Interviewer: How does an antibody grip a surface where arginines and a lysine sit alongside acidic side chains and a pair of phenylalanines? That is the problem posed by this site on a cold shock domain-containing protein from a Chloroflexota bacterium.

The target is: MLSQRLALTEAVPWWSRARLGRRAVVSTSRRTASVPEGRIKKIIHDRGFGFVRADDGNEVFFHRTELSTVDFDALEEGQAVTFDVVNSPKGPRARNMKQTG

The starting antibody Fv is: VH: DVQLQESGPSLVKPSQTLSLTCSVTGDSIIVQSWSWIRKFPGNRLEYMGYVTINGNTGYNPSLKSRISITRDTSKNQYYLDLNSVTTEDTATYYCANRNLEYWGQGTLVTVSA VL: DIVLTQSPATLSVTPGNSVSLSCRASQSVDEILHWYQQKSHESPRLLIKAADMRNSGIPSRFSGSGSGTDFTLSINSVETEDFGMYFCQQDFGNVLTFGGGTKLEIK

Modelled complex:
């Protein structure tokens, strides 16, 4: 698989073109549709954490304790999720993560 | 709502196996992962281990040679077995979900000759 | 194992006053640090998860802060039902551990 080397070189990065939609989703102070969305990129089952690829292209860390409606061990890579993002010294972290279907 | 209740003997002799049951109501045990925790005299809490929805386990290394956590999905129960107990295993034992959000009421187990 | 050191061991307070409880980790736990209350003859109750997120149903007088190694649980205007034990717990390391607890008692 080319992806074992990952996402390093294949397609042009189109996430900047989709930023208009992501910006609208992450607009501050809006009551509706302001939670970030993304898909689970990687799960490290034995360590209890993983990473989400947000729709804006950013990679966001999550720990199993941020799941509110689904058990960590039931998650699958590629699953759609919603979450809040908080800043951390080591980068953005997900909070209140929920599976959307 | 999910409720958990520990049950089992309150007195166990040294060298025996301590066996406890957690009965879960309000949800199926196959949709969550579950834990055992104990609290020693003097208020020290120790995480013992967990069992996942897939039946996989993770144990505190200090207990790994003595601990077993299992499930019976038909009874909606999960279990703790702790082998070769000593008086130092005297504690209140709690069941909880893996993220430690819901706890049982706890059951005191005394290990005494 | 990551050691969590809670201080003070006992904290005496008059109802209505505010307090802060400290939890220090022997190495960074990022924000994966939780706070529990345990009253006599009760099971632990989750108050704060991930350093500063109040659990559902927890009164707003409880708040948490910190990251890395130094964490604080604050209780504004302590009420009589708040007396009891408070424990921090980390879920970042290979082994989940608890602090030794702080007893909050009436002055």
């Amino acid at each position: 698989m080319l992806s074992q080397r990952l996402a390093l070189t294949e397609a042009v990065p189109w996430w900047s073109r989709a930023r208009l939609g992501r910006r609208a989703v992450v607009s501050t102070s809006r009551r509706t549709a302001s939670v970030p969305e993304g898909r689970i990129k990687k799960i490290i089952h034995d360590r209890g954490f993983g990473f989400v690829r947000a729709d804006d292209g950013n990679e966001v860390f999550f720990h199993r304790t941020e799941l509110s409606t689904v058990d960590f061990d039931a998650l699958e890579e590629g699953q759609a999720v919603t979450f809040d993002v908080v800043n951390s010294p080591k980068g953005p972290r997900a909070r209140n993560m929920k599976q959307t279907g | 709502d999910v409720q958990l209740q520990e049950s089992g003997p309150s007195l166990v002799k040294p060298s025996q196996t301590l066996s406890l049951t957690c009965s879960v109501t309000g949800d199926s045990i196959i949709v969550q992962s579950w834990s055992w925790i104990r609290k020693f005299p003097g208020n020290r809490l120790e995480y013992m281990g967990y069992v996942t929805i897939n039946g996989n386990t993770g144990y505190n290394p200090s207990l790994k040679s003595r601990i077993s956590i299992t499930r019976d999905t038909s009874k909606n129960q999960y279990y703790l077995d702790l082998n070769s107990v000593t008086t130092e295993d005297t504690a209140t034992y709690y069941c909880a979900n893996r993220n430690l959000e819901y706890w049982g009421q706890g059951t005191l187990v005394t290990v005494s000759a | 194992d990551i050691v969590l050191t809670q201080s003070p061991a006992t904290l005496s307070v008059t109802p209505g006053n505010s307090v802060s409880l400290s939890c220090r980790a022997s190495q960074s736990v990022d924000e994966i640090l939780h706070w529990y209350q345990q009253k006599s003859h009760e099971s632990p109750r989750l108050l704060i998860k991930a350093a500063d997120m109040r659990n559902s149903g927890i009164p707003s007088r409880f708040s948490g802060s910190g990251s890395g190694t130094d964490f604080t649980l604050s209780i504004n205007s302590v009420e009589t039902e708040d007396f009891g034990m408070y424990f921090c717990q980390q879920d970042f390391g290979n082994v989940l551990t608890f602090g030794g607890g702080t007893k909050l008692e009436i002055k």

Designer: Charged groups give up water when buried, so they generally need partners in return. All the structures and effects here come from computation, with nothing measured by experiment. Numbering runs sequentially along each chain and follows no antibody scheme.

Interviewer: The first trial changes light Lys49 to Ser, in the framework. What happens?

Designer: Computed binding goes down sharply. The lysine hydrogen-bonds to the backbone of target Thr65, and with serine no reliable complex is predicted. Serine is probably too short to span that gap.

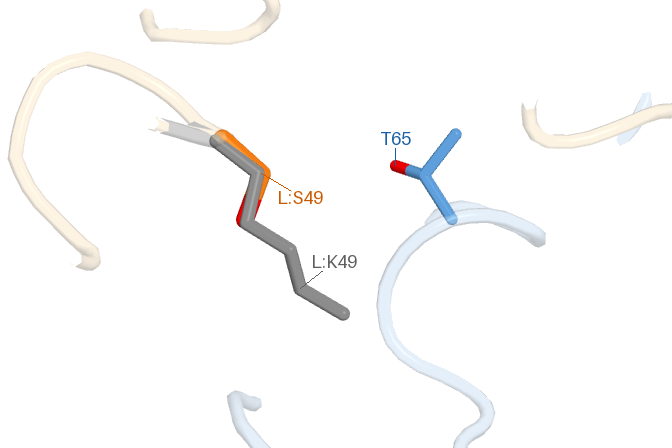
Light Lys49 to Ser is overlaid on the earlier pose near target Thr65, with the old side chain gray, the new one orange and the target blue. The close-ups each come from a single predicted structure, whose polar contacts are dashed; the description keeps to bonds found in a majority of the models.

Interviewer: What about heavy Ser33 to Thr in CDR-H1, with heavy Arg98 to Tyr in CDR-H3?

Designer: That brings a large fall in computed binding. Heavy Ser33 hydrogen-bonds to target Asp71 and Asp73, while heavy Arg98 forms a salt bridge with that same Asp73. The variant cannot be placed with confidence. Either the added methyl group or the lost charge could upset this acidic patch.

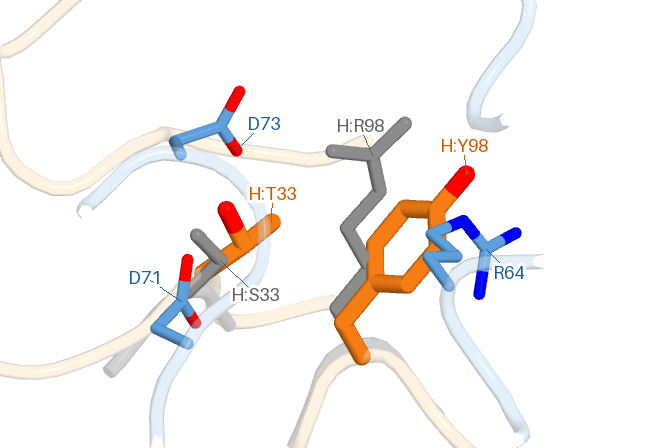
Heavy Arg98 to Tyr and Ser33 to Thr are overlaid on the earlier pose beside target Arg64, Asp71 and Asp73.

Interviewer: And light Met53 to Ile in CDR-L2, with light Phe92 to Leu in CDR-L3?

Designer: Computed binding holds about level. Isoleucine rests against target Arg95, as methionine does. Where phenylalanine only grazes target Arg47, leucine bonds to it through its own backbone and lies against target Phe49. The pose shifts with no net benefit, so the starting design remains the current lead.

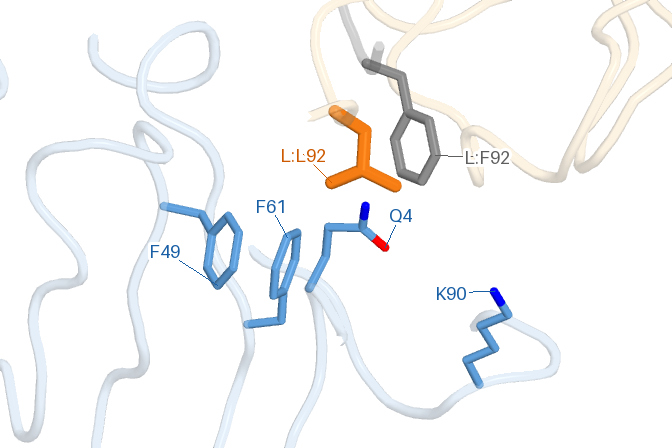
Light Phe92 to Leu is shown with target Gln4, Phe49, Phe61 and Lys90.

Interviewer: What does heavy Val31 to Arg do in CDR-H1?

Designer: It leaves computed binding essentially unchanged and is not kept. Both residues merely brush target Asp71, and no salt bridge appears despite the opposite charges.

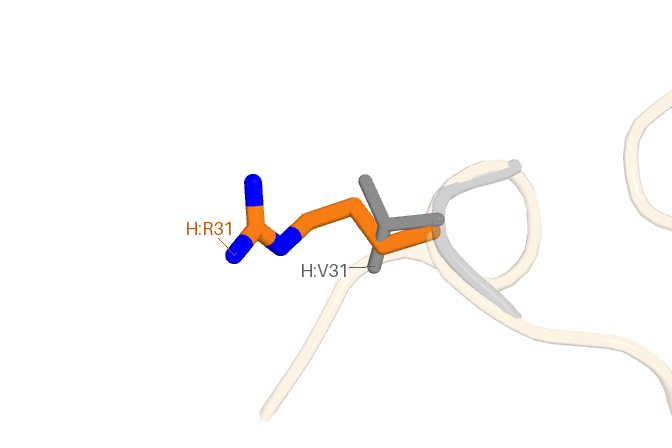
Heavy Val31 to Arg is shown with the old binder overlaid on the new pose.

Interviewer: How about heavy Arg98 to Gln alone?

Designer: Computed binding drops steeply, and no dependable pose remains. The arginine lies against target Arg64 despite their like charges, but also pairs with target Asp73. Neutral glutamine cannot form that salt bridge, which suggests the pairing outweighs the repulsion.

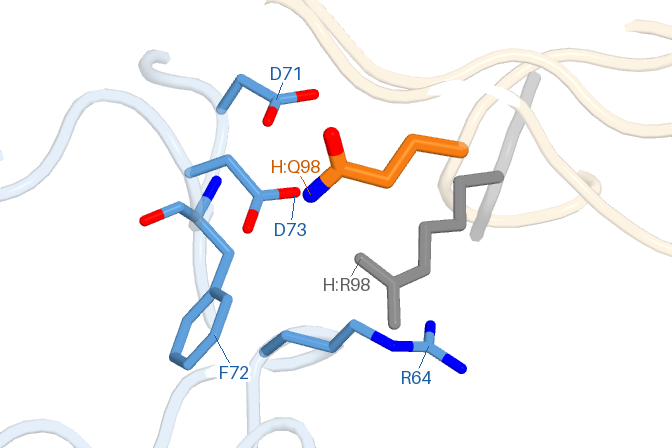
Heavy Arg98 to Gln is overlaid on the earlier pose near target Arg64, Asp71 and Asp73.

Interviewer: And heavy Ser33 to His?

Designer: Computed binding goes far down. Serine's hydrogen bonds to target Asp71 and Asp73 give way to an uncertain complex. A ring may simply not fit where the small hydroxyl sits.

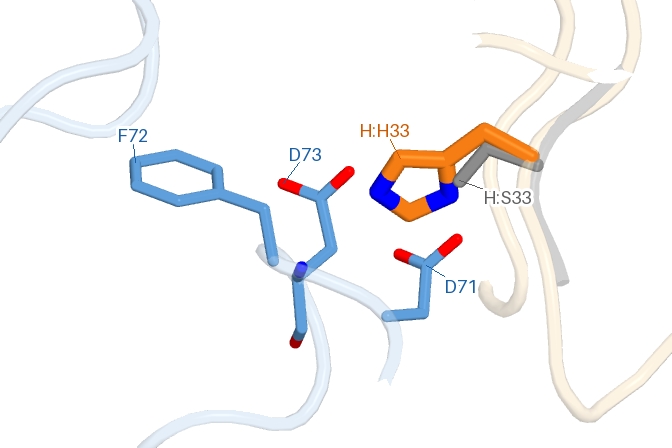
Heavy Ser33 to His is overlaid on the earlier pose beside target Asp71, Phe72 and Asp73.

Interviewer: Next comes light Ala50 to Tyr in CDR-L2, with light Asp91 to Asn in CDR-L3.

Designer: The pair lowers computed binding greatly. The alanine's backbone bonds to target Arg95, while the aspartate contacts target His63 and forms a salt bridge with target Arg64. No trustworthy pose emerges. Tyrosine adds bulk and asparagine removes a charge, and either might be responsible.

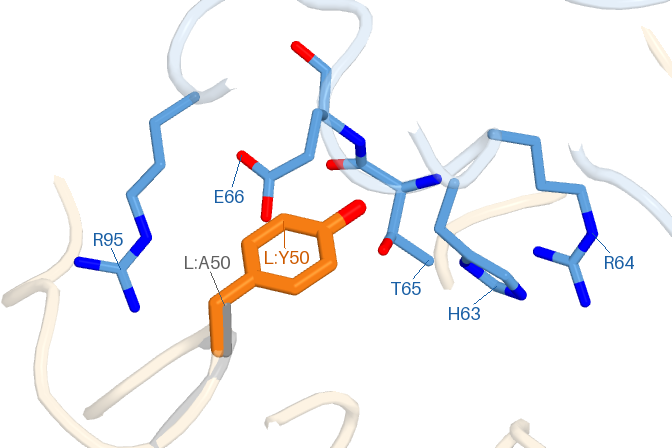
Light Ala50 to Tyr is overlaid on the earlier pose near target His63, Thr65, Glu66 and Arg95.

Interviewer: What happens with heavy Ser33 to Arg?

Designer: Computed binding falls heavily, leaving no convincing complex. A positive charge might seem suited to target Asp71 and Asp73, but serine already bonds to both at close range. As with histidine, size is the likely obstacle.

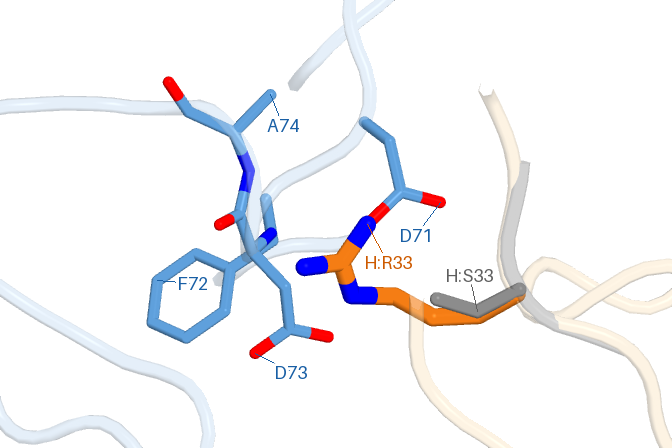
Heavy Ser33 to Arg is overlaid on the earlier pose beside target Asp71, Phe72, Asp73 and Ala74.

Interviewer: And light Met53 to Glu, with light Asn94 to Pro in CDR-L3?

Designer: Computed binding goes up, and both substitutions enter the current lead. Glutamate keeps methionine's packing against target Arg95 and adds a salt bridge, although acidic target Glu66 is close. Proline gives up asparagine's faint contact with target Arg47, and elsewhere light Asp30 settles against target Trp15. The salt bridge is a plausible cause, but the trial does not isolate it.

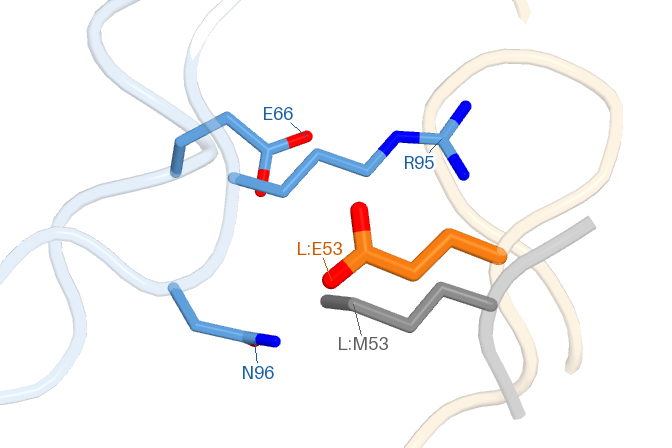
Light Met53 to Glu is shown with target Glu66, Arg95 and Asn96.

Interviewer: In CDR-L1, what about light Ser28 to Arg with light Ile32 to Thr?

Designer: Computed binding goes down. Serine hardly reaches target Lys90, whereas arginine puts a like charge near it. Threonine keeps isoleucine's contact with target His63 but is less hydrophobic, and heavy Asn99 loses its packing against target Arg64. Repulsion and poorer packing could both contribute.

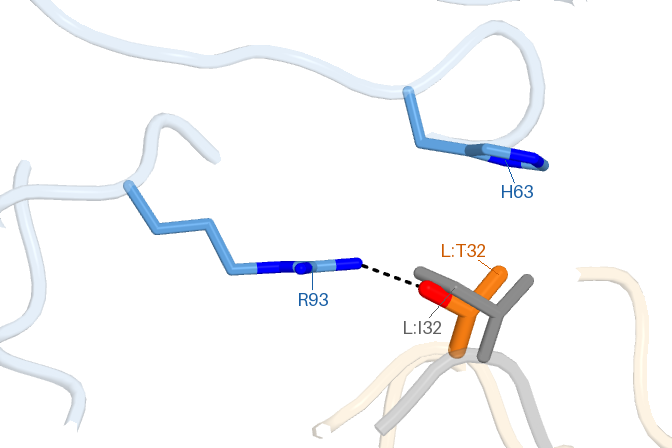
Light Ile32 to Thr is shown with target His63 and Arg93.

Interviewer: How does heavy Val31 to Tyr fare?

Designer: There is no real change in computed binding, so valine stays. Tyrosine only skims target Asp71, as valine and arginine do, which suggests a tolerant position at the rim.

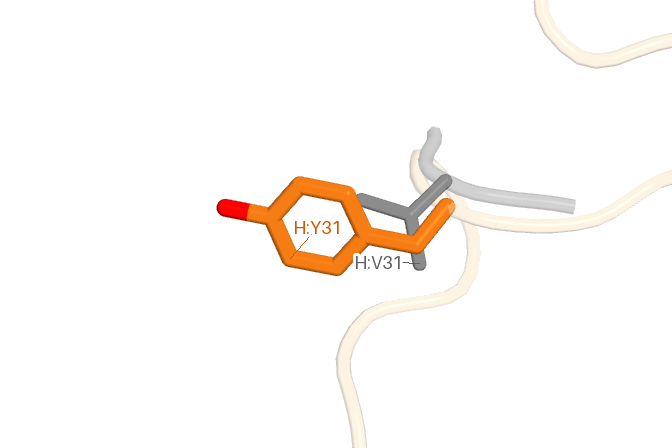
Heavy Val31 to Tyr is shown with no target residue close enough to draw.

Interviewer: And light Asp30 to Gln in CDR-L1, with light Gly93 to Gln in CDR-L3?

Designer: Computed binding rises, and both are carried forward. Light position 30 gives up its contacts with target Trp15 and a salt bridge to target Lys90, which it now only grazes. Light Gln93 brushes target Arg47, where glycine has no steady partner. Those local changes do not explain the gain. It may come from new backbone hydrogen bonds elsewhere, from heavy Arg98 to target Arg64 and from light Phe92 to target Arg47.

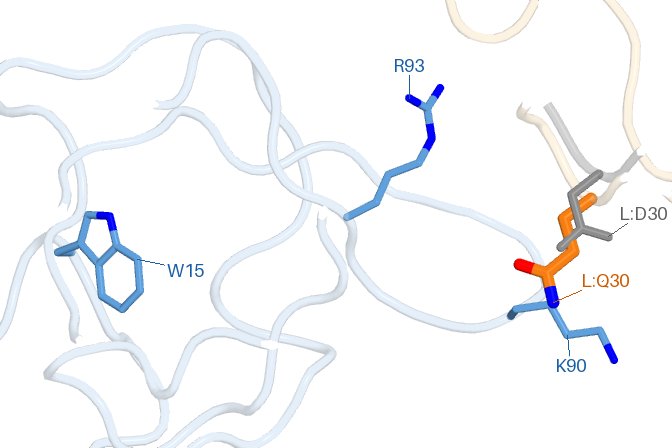
Light Asp30 to Gln is shown with target Trp15, Lys90 and Arg93.

Interviewer: What follows from light Glu31 to Gln in CDR-L1, with light Asp91 to Gln?

Designer: Computed binding plunges, and the model finds no reliable arrangement. The glutamate lies against target Arg93, and the aspartate pairs with target Arg64. Neutralizing two acids that face arginines probably costs attraction, though their shares cannot be separated.

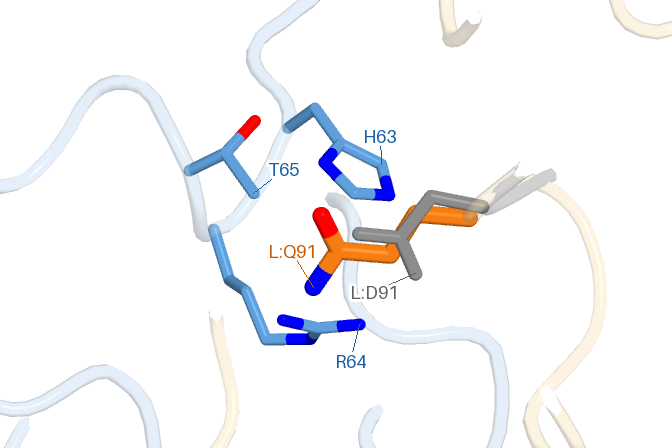
Light Asp91 to Gln is overlaid on the earlier pose near target His63, Arg64 and Thr65.

Interviewer: And heavy Ser33 to Thr with light Asp91 to Pro?

Designer: Again computed binding goes down a long way, with no credible pose. Threonine may crowd target Asp71 and Asp73. Proline cannot keep the salt bridge to target Arg64 and may distort the backbone that bonds to target His63. Either could account for the loss.

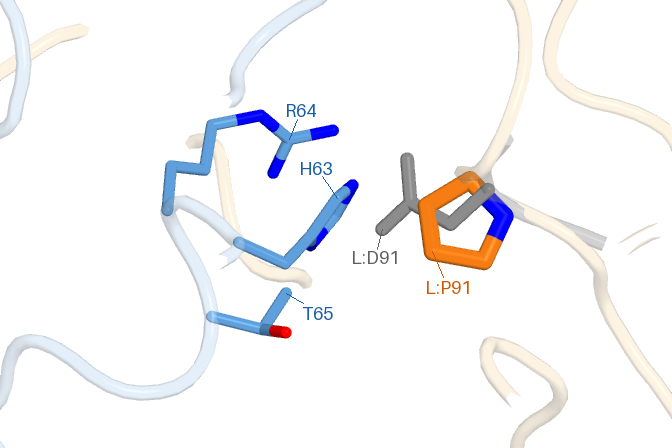
Light Asp91 to Pro is overlaid on the earlier pose beside target His63, Arg64 and Thr65.

Interviewer: What about light Glu53 to Met with light Gln93 to Gly, restoring two starting residues?

Designer: Computed binding declines, so the current lead stands. Methionine still touches target Arg95 but loses the salt bridge, while glycine, like glutamine, just skirts target Arg47. Heavy Asn99 also loses packing against target Arg64, and light Lys49 its bond to target Thr65. This fits a useful role for the glutamate without proving it.

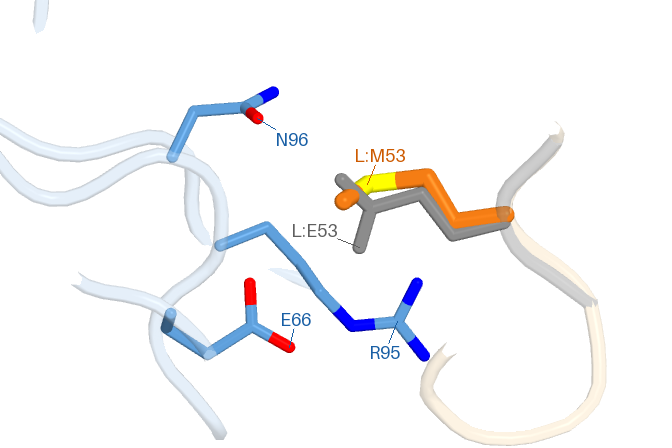
Light Glu53 to Met is shown near target Glu66, Arg95 and Asn96, with the old binder overlaid on the new pose.

Interviewer: Next is heavy Ile53 to Leu in CDR-H2, with light Pro94 to Lys.

Designer: Computed binding drops sharply, and the variant's placement is uncertain. Isoleucine fits against target Asp71, Asp73 and Ala74, while proline lightly touches target Asp46 and Arg47. Leucine's different branching may spoil the fit, or lysine may repel that arginine.

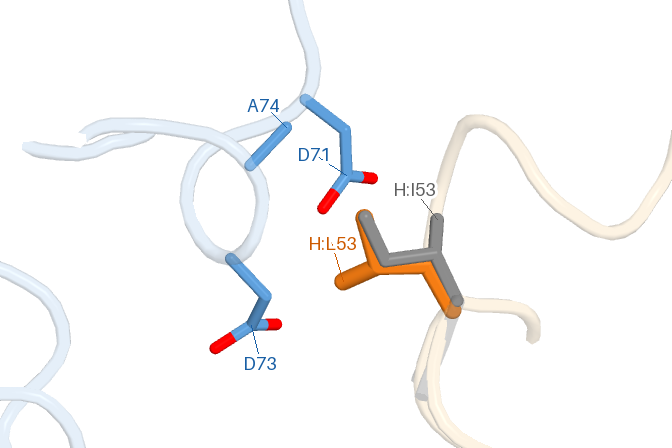
Heavy Ile53 to Leu is overlaid on the earlier pose near target Asp71, Asp73 and Ala74.

Interviewer: And light Phe92 to Met?

Designer: Computed binding goes up, and the substitution is kept. The backbone bond to target Arg47 remains, and methionine adds packing against target Phe49 and Phe61. Its flexible side chain seems able to reach both rings. The earlier leucine, in a different background, reaches only target Phe49.

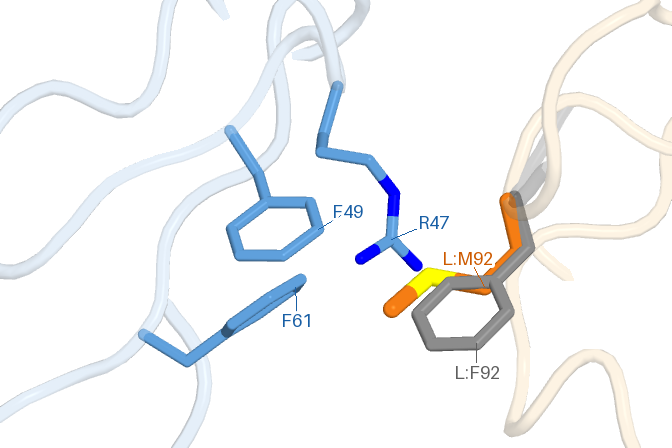
Light Phe92 to Met is shown with target Arg47, Phe49 and Phe61.

Interviewer: Which design comes out best overall?

Designer: That one, carrying five light-chain substitutions: Asp30 to Gln, Met53 to Glu, Phe92 to Met, Gly93 to Gln and Asn94 to Pro. Its computed binding is far above the start, and its predicted interface is moderately confident.

Its sequence is: VH: DVQLQESGPSLVKPSQTLSLTCSVTGDSIIVQSWSWIRKFPGNRLEYMGYVTINGNTGYNPSLKSRISITRDTSKNQYYLDLNSVTTEDTATYYCANRNLEYWGQGTLVTVSA VL: DIVLTQSPATLSVTPGNSVSLSCRASQSVQEILHWYQQKSHESPRLLIKAADERNSGIPSRFSGSGSGTDFTLSINSVETEDFGMYFCQQDMQPVLTFGGGTKLEIK

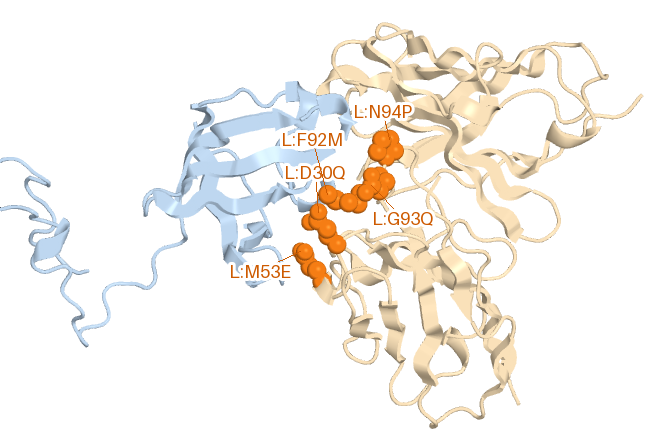
The final complex shows the target in pale blue and the binder in pale orange, with side chains that differ from the start as orange spheres.

Interviewer: So what does this target want from a binder?

Designer: At the acidic patch around target Asp71 and Asp73, the predictions favor a small hydrogen-bonding serine at heavy 33 and a positive arginine at heavy 98. They also favor a long lysine at light 49 to reach the backbone of target Thr65, and a flexible, hydrophobic methionine at light 92 against the target's phenylalanines. Single substitutions support all four.

With less certainty, because the evidence comes from paired changes, they favor isoleucine at heavy 53 and acids at light 31, 53 and 91, facing target Arg93, Arg95 and Arg64 respectively. Not every salt bridge is needed, as light 30 shows, and heavy 31 tolerates quite different side chains. The predictions argue against enlarging heavy Ser33, shortening light Lys49 or neutralizing heavy Arg98 and, more tentatively, against removing the charge of light Asp91 or placing a positive charge beside target Lys90.